Biochemist: What surface of the target does this nanobody cover?

Structural biologist: A patch of strands, loops and helix on a CFEM domain-containing extracellular membrane protein from Botrytis, mixing aromatic and charged side chains. The structures and binding changes all come from computation, not laboratory measurement.

Biochemist: Here are the sequences, numbered sequentially along each chain rather than by an antibody scheme.

Target: MKFIYFGFLLAATTAYACGDNAYRCKNPDKSVDEMWQVTHKICNNLQEDDCYCSHWAEYYCDPYGGNIGKFKQQCEDEGENWYWSEC

Starting nanobody: EVQLQASGGGLVQPGGSLRLSCAASGIVSSIAFMSWYRQAPGKQREVVATISSSGITNYQDSVEGRFTISRDMAKNTVYLQMNSLKPEDTAVYFCNAELNTPGGEDYWGQGTQVTVSS

Here is the predicted structure of the unmutated complex.
Amino acid sequence: MKFIYFGFLLAATTAYACGDNAYRCKNPDKSVDEMWQVTHKICNNLQEDDCYCSHWAEYYCDPYGGNIGKFKQQCEDEGENWYWSEC
Amino acid sequence: EVQLQASGGGLVQPGGSLRLSCAASGIVSSIAFMSWYRQAPGKQREVVATISSSGITNYQDSVEGRFTISRDMAKNTVYLQMNSLKPEDTAVYFCNAELNTPGGEDYWGQGTQVTVSS
Repeated sequence: MKFIYFGFLLAATTAYACGDNAYRCKNPDKSVDEMWQVTHKICNNLQEDDCYCSHWAEYYCDPYGGNIGKFKQQCEDEGENWYWSEC
Repeated sequence: EVQLQASGGGLVQPGGSLRLSCAASGIVSSIAFMSWYRQAPGKQREVVATISSSGITNYQDSVEGRFTISRDMAKNTVYLQMNSLKPEDTAVYFCNAELNTPGGEDYWGQGTQVTVSS
């Protein structure tokens, strides 16, 4: 069984369902793990929470206020073929 | 702007095989991901398999090793080869295409019924 060490005590407890304005960075040249690593990095740097998007069966970032625009721009700033997707 | 036509469903016995097809038409050059989803009665829709425009695939754990997603770029068509079918695979299967544009606009095809039963 390959597994993952989890260092997060509070963040590992629950993820609420995404509402409106939840976003993820995507790139068709990257694996699911790489796309999540980028999404999660940007979300954490903005000090925002993850949520679960049932539409896509994936975790998304739930940014608020001005962080919505920052998240979107930072996805695109990752380089060629990076975009943001809404839940 | 993107139209998806799914086909290939049917009734098969446990252990049987089916191949689903999803043909994309319209403005297809911006498609970043094509996916198969399924929905059984009373259940939420779930992703089964995804293939990116670069050929990267991803599968739900319950189908990995039994299902294969592939594509024909010239025909803008994605296939789901479903082998070793089980009754729990019974569902309506849907094709989805997501664009690589801001917002990740997506489009759904009509469902195709897959029934695995004795």

The first candidate is Ile56Ser in the binder's CDR2, where isoleucine rests against target Asp29 and Lys30. True or false: it outperforms the parent sequence.

Structural biologist: False, it is predicted to underperform. Serine keeps no steady contact, probably being too short to cover that loop.

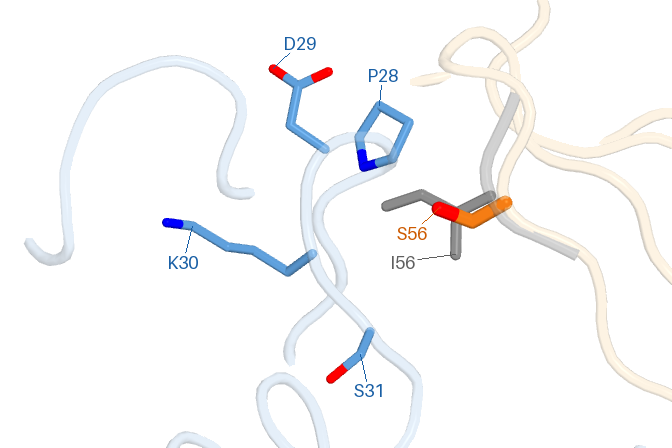
Ile56Ser near target Asp29 and Lys30, with the old side chain gray, the new one orange and target residues blue. Here and below, any dashes link polar atoms that lie close in one sampled model; the text goes by what most predictions agree on, which may be fewer bonds.

Biochemist: CDR1's Ala32 touches target Pro28 and Tyr83. Which way does affinity move with Ala32Met?

Structural biologist: Downward, in the prediction. Methionine keeps only Pro28, and CDR3 loses hydrogen bonds to target Tyr83 and Trp84. The extra bulk may disturb the fit.

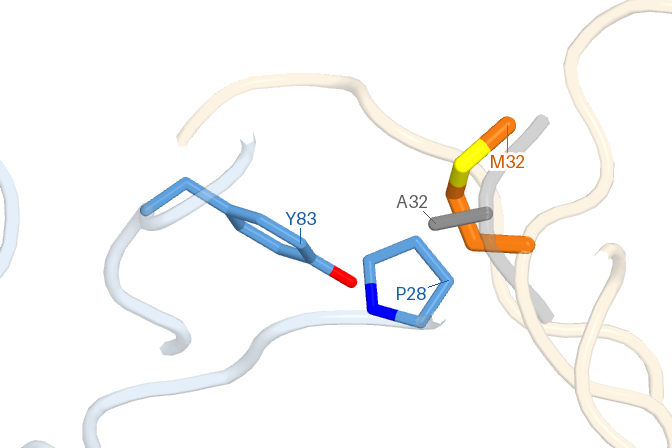
Ala32Met beside target Pro28 and Tyr83.

Biochemist: CDR1's Phe33 lies against target Lys26, Pro28 and Met35, while CDR3's Gly103 pairs its backbone with target Trp84 and Glu86. Does Phe33Tyr with Gly103Met stick better?

Structural biologist: No, predicted binding is far worse. No reliable binding arrangement emerges, so I cannot assign blame.

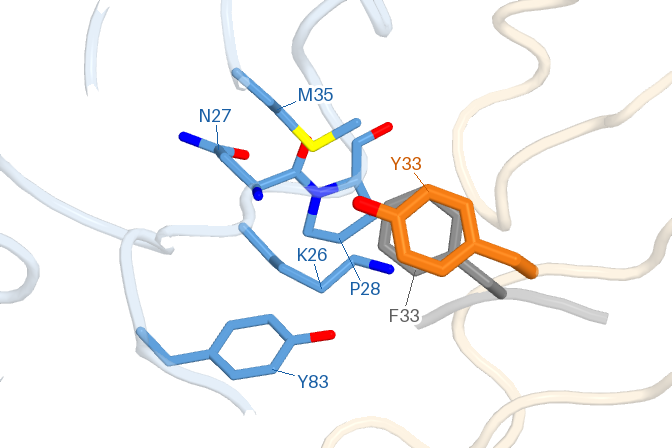
Phe33Tyr among target Lys26, Pro28 and Met35.

Biochemist: In CDR3, Asn100 contacts target Tyr83, and Thr101 grazes Tyr83 and Trp84. Is Asn100Arg with Thr101Ile at least as good as the parent sequence?

Structural biologist: Yes, it is predicted to surpass it, and both substitutions carry forward. Arginine spans target Pro28, Asn81 and Tyr83, while isoleucine stays peripheral. The longer reach may help, but neither change is tested alone.

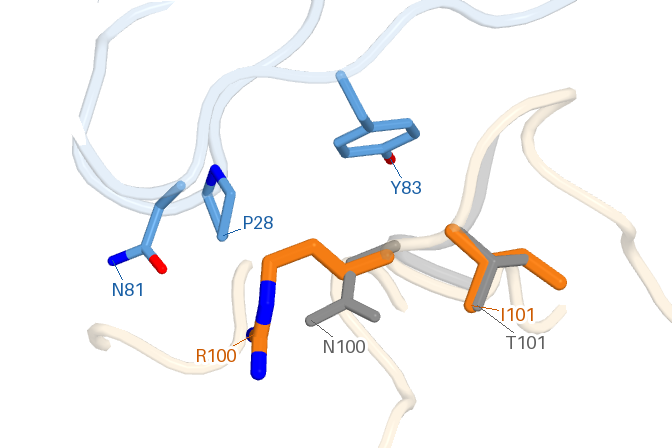
Asn100Arg and Thr101Ile with target Pro28, Asn81 and Tyr83.

Biochemist: CDR3's Asp106 leans on target Trp56. Is the target bound less tightly after Asp106Glu?

Structural biologist: No, much more tightly by prediction, so this joins the parent sequence. Glutamate lies against both His55 and Trp56 and hydrogen-bonds to His55, as does the binder's framework Tyr37 now. The extra methylene seems to bring the same charge within reach of the histidine.

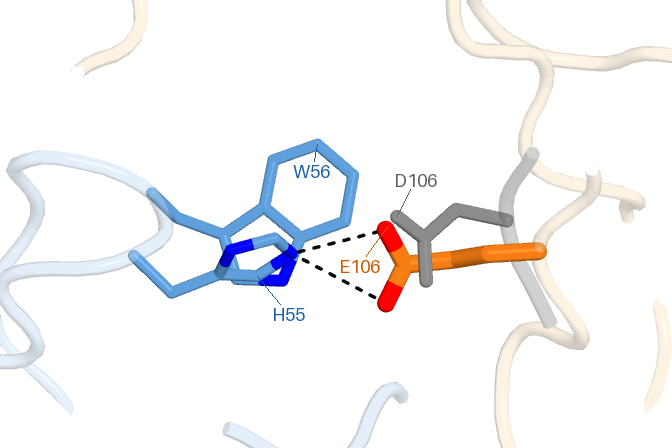
Asp106Glu beside target His55 and Trp56.

Biochemist: How does Phe33Lys with Glu106Gln alter the interaction? It replaces the ring on target Lys26, Pro28 and Met35, and the acid at His55.

Structural biologist: The predicted interaction is greatly diminished, with no dependable placement of the binder. Putting a positive charge near Lys26 or neutralizing the acid could each contribute.

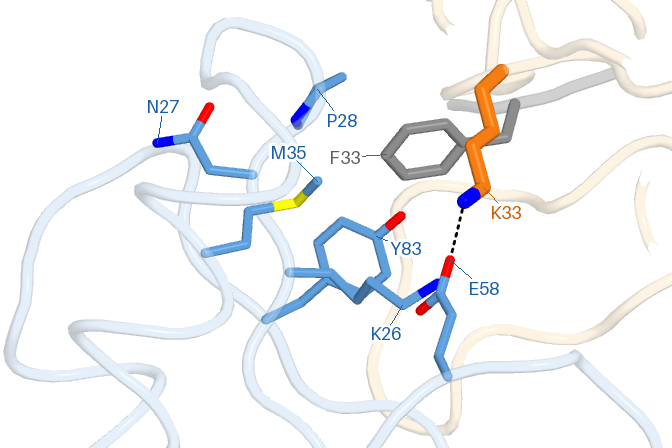
Phe33Lys among target Lys26, Pro28, Met35 and Glu58.

Biochemist: True or false: Gly103Ile, at the backbone pairing with target Trp84 and Glu86, beats the parent sequence.

Structural biologist: False, it is expected to do far worse. Isoleucine touches Trp84 and Ser85, but the backbone hydrogen bonds disappear. Glycine probably permits a close approach that a branched side chain prevents.

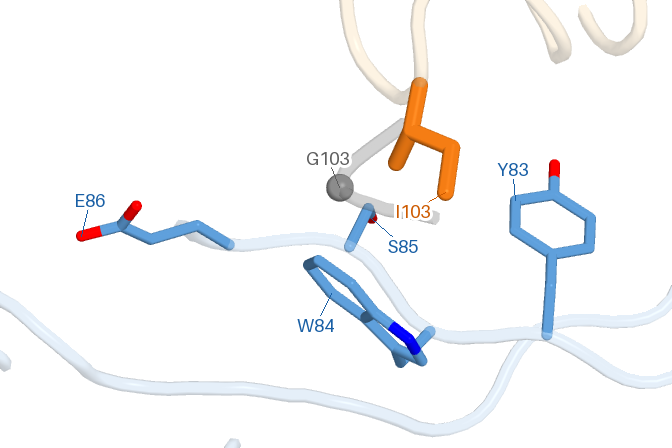
Gly103Ile along target Tyr83, Trp84, Ser85 and Glu86.

Biochemist: CDR3's Pro102 sits on target Trp84, and Glu106 bonds to target His55. Where does affinity go with Pro102Asn and Glu106Asp?

Structural biologist: The modelled affinity falls. Asparagine adds hydrogen bonds to target Glu76 and Trp84, but both residue 106 and the binder's Tyr37 let go of His55. I suspect the shortened acid.

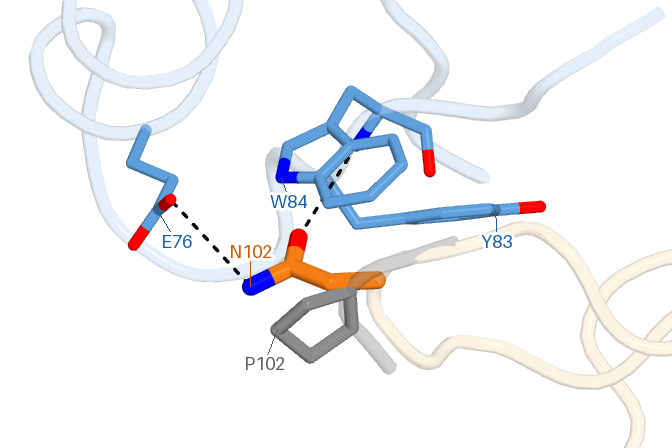
Pro102Asn near target Glu76, Tyr83 and Trp84.

Biochemist: Does Pro102Asn alone, replacing that proline on Trp84, improve binding?

Structural biologist: No, predicted binding stays roughly level, and the parent sequence stands. The bonds to Glu76 and Trp84 form again, perhaps offset by Gly103 losing its bond to target Glu86. That points to Glu106Asp for the previous decline.

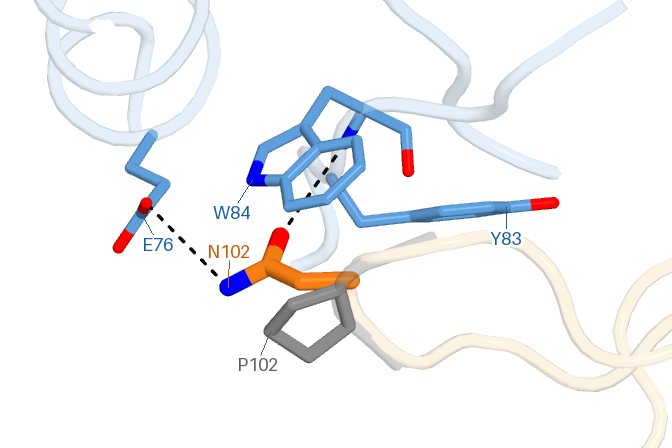
Pro102Asn with target Glu76, Tyr83 and Trp84.

Biochemist: Ala32 meets target Pro28 and Tyr83, and Gly103 pairs with the target's backbone. Does Ala32Phe with Gly103Arg at least match the parent sequence?

Structural biologist: No, the prediction falls far short. Phenylalanine keeps alanine's partners, but Arg103 trades the backbone pairing for contact with Tyr83, and the binder's Arg100 leaves target Pro28 and Asn81. Either enlargement could be responsible.

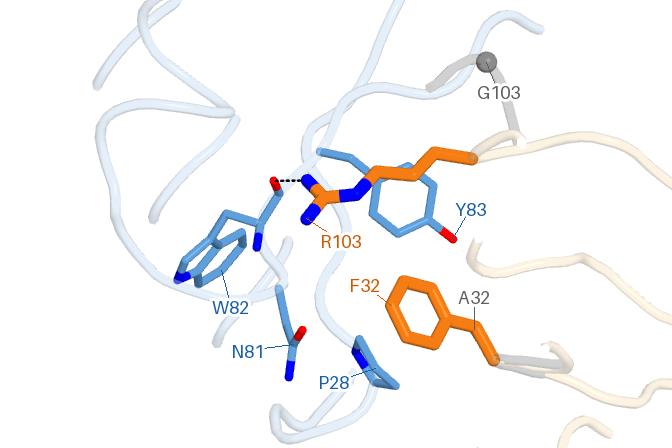
Gly103Arg and Ala32Phe near target Pro28, Asn81, Trp82 and Tyr83, with the old binder laid onto the new pose.

Biochemist: Pro102 rests on target Trp84, and CDR3's Gly104 skims target Tyr83 through Ser85. Do Pro102Leu and Gly104Asp loosen binding?

Structural biologist: Yes, greatly, as modelled. Leucine hardly reaches Trp84, and aspartate lands near target Glu86. Lost packing and repulsion between the acids are both plausible causes.

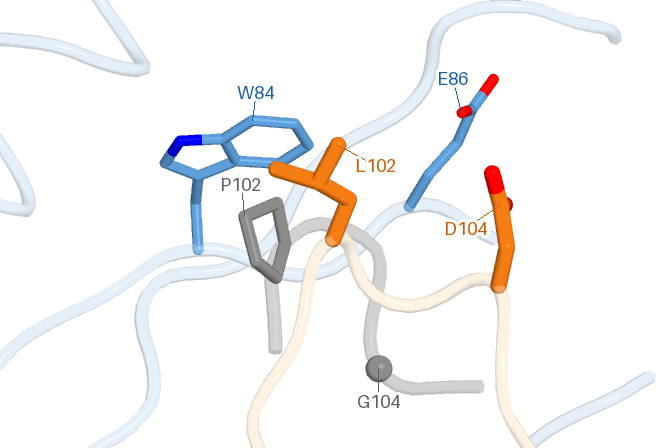
Gly104Asp and Pro102Leu near target Trp84 and Glu86, with the old binder laid onto the new pose.

Biochemist: What do Phe33Asn and Pro102Ser do to the interaction? The old residues cover target Lys26, Pro28 and Met35, and Trp84, respectively.

Structural biologist: They sharply diminish it in the prediction. Asn33 only brushes target Lys26 and Tyr83, whereas Ser102 bonds to Glu76 and Trp84 much as the tolerated asparagine does. Losing the ring is the likelier cause, though it is not isolated.

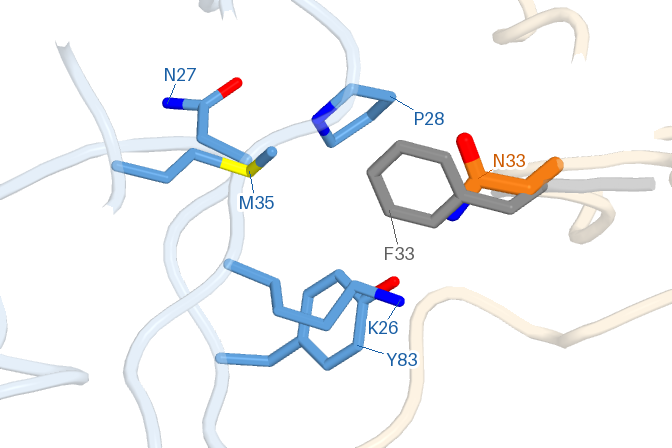
Phe33Asn among target Lys26, Pro28, Met35 and Tyr83.

Biochemist: CDR2's Ser52 hydrogen-bonds to the backbone of target Pro28, and Glu106 to His55. True or false: Ser52Leu with Glu106Tyr outperforms the parent sequence.

Structural biologist: False, it is predicted to be far weaker, and no trustworthy pose appears. Leucine lacks serine's hydroxyl and tyrosine lacks glutamate's charge, but their effects cannot be separated.

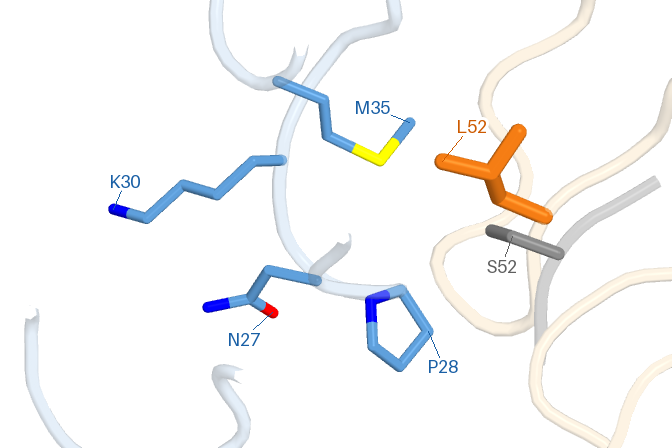
Ser52Leu near target Asn27, Pro28, Lys30 and Met35.

Biochemist: Which direction does affinity take with Ala32Tyr alone, at the contact with target Pro28 and Tyr83?

Structural biologist: Steeply downward, by computation. Tyrosine touches both, but the binder's Glu98 loses Tyr83 and its Tyr37 loses a bond to His55. As with methionine, bulk here seems to unsettle other contacts.

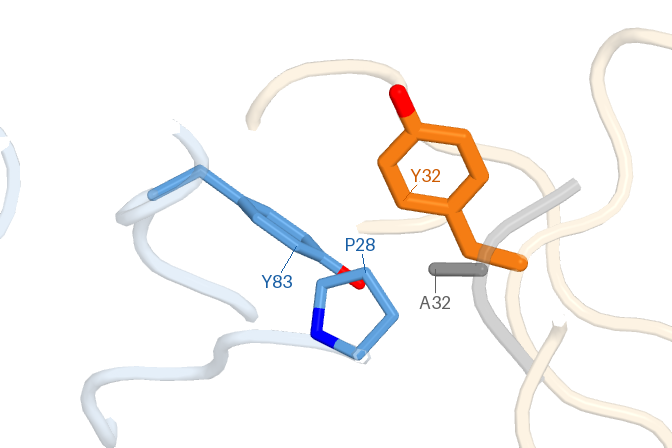
Ala32Tyr beside target Pro28 and Tyr83.

Biochemist: Ile101 grazes target Tyr83 and Trp84, and Pro102 sits on Trp84. Does Ile101Arg with Pro102Arg make the binder stick better?

Structural biologist: No, predicted binding is about the same, so neither is kept. Arg101 stays peripheral, while Arg102 retains Trp84 and forms a salt bridge with target Glu76. Solvent may compete for that pair, but the contacts alone do not explain the tie.

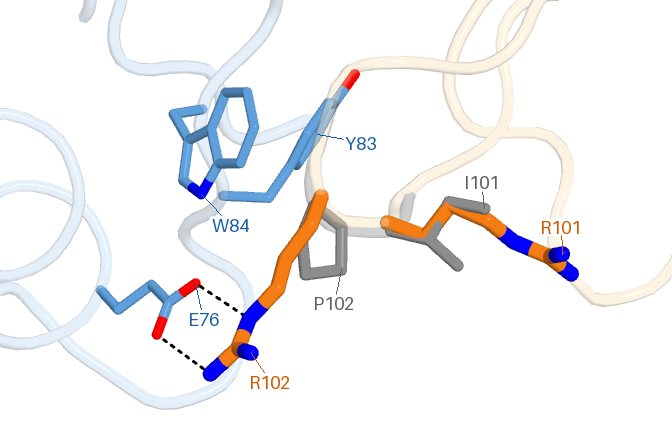
Pro102Arg and Ile101Arg near target Glu76, Tyr83 and Trp84.

Biochemist: CDR2's Ser53 only skims target Pro28. Is Ser53Lys at least as good as the parent sequence?

Structural biologist: Yes, it is expected to roughly match it, but is not carried forward. Lysine also makes little contact, which probably explains the tolerance.

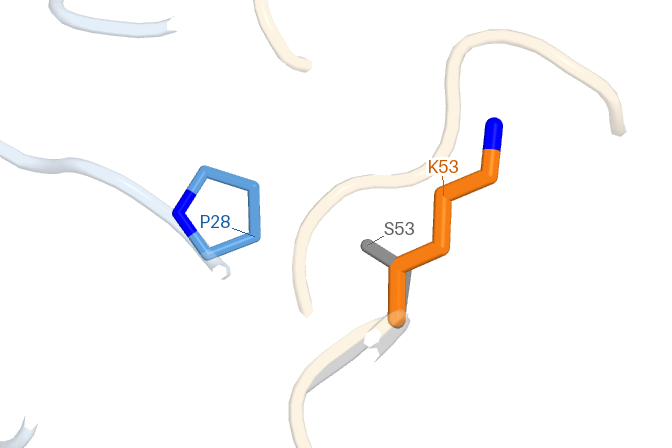
Ser53Lys near target Pro28.

Biochemist: Which design is best overall?

Structural biologist: The one with Asn100Arg, Thr101Ile and Asp106Glu. It is predicted to bind far better than the start, with a confidently modelled interface.

Final nanobody: EVQLQASGGGLVQPGGSLRLSCAASGIVSSIAFMSWYRQAPGKQREVVATISSSGITNYQDSVEGRFTISRDMAKNTVYLQMNSLKPEDTAVYFCNAELRIPGGEEYWGQGTQVTVSS

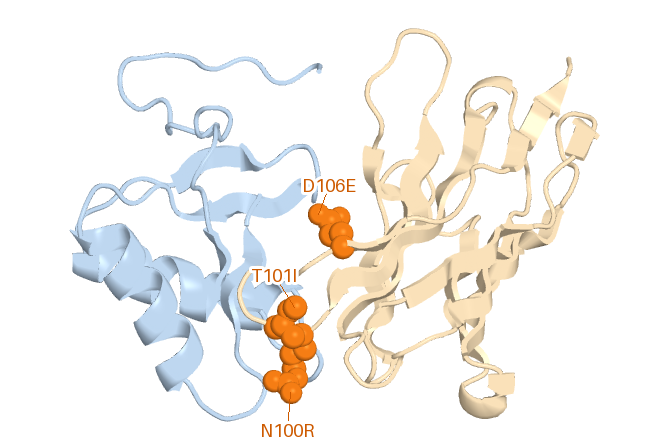
The whole final complex, with the target pale blue, the binder pale orange and side chains that differ from the start as orange spheres.

Biochemist: So what does this target want from a binder?

Structural biologist: The predictions favor glutamate at binder position 106, long enough to reach target His55 alongside the binder's Tyr37. They favor glycine at 103 for backbone pairing with target Trp84 and Glu86, a small residue at 32, and isoleucine over serine at 56. Arg100 with Ile101 is favored as a pair.

The binder's Glu98 forms a salt bridge with target Lys26, though it is never varied. Phe33's ring and Ser52's hydroxyl, both at target Pro28, look worth keeping, but change only alongside other substitutions. Binder positions 53, 101 and 102 accept some variation without predicted gain.

The predictions argue against bulk at 32 or 103, shortening the acid at 106 and, less certainly, placing an acid at 104 near the target's Glu86.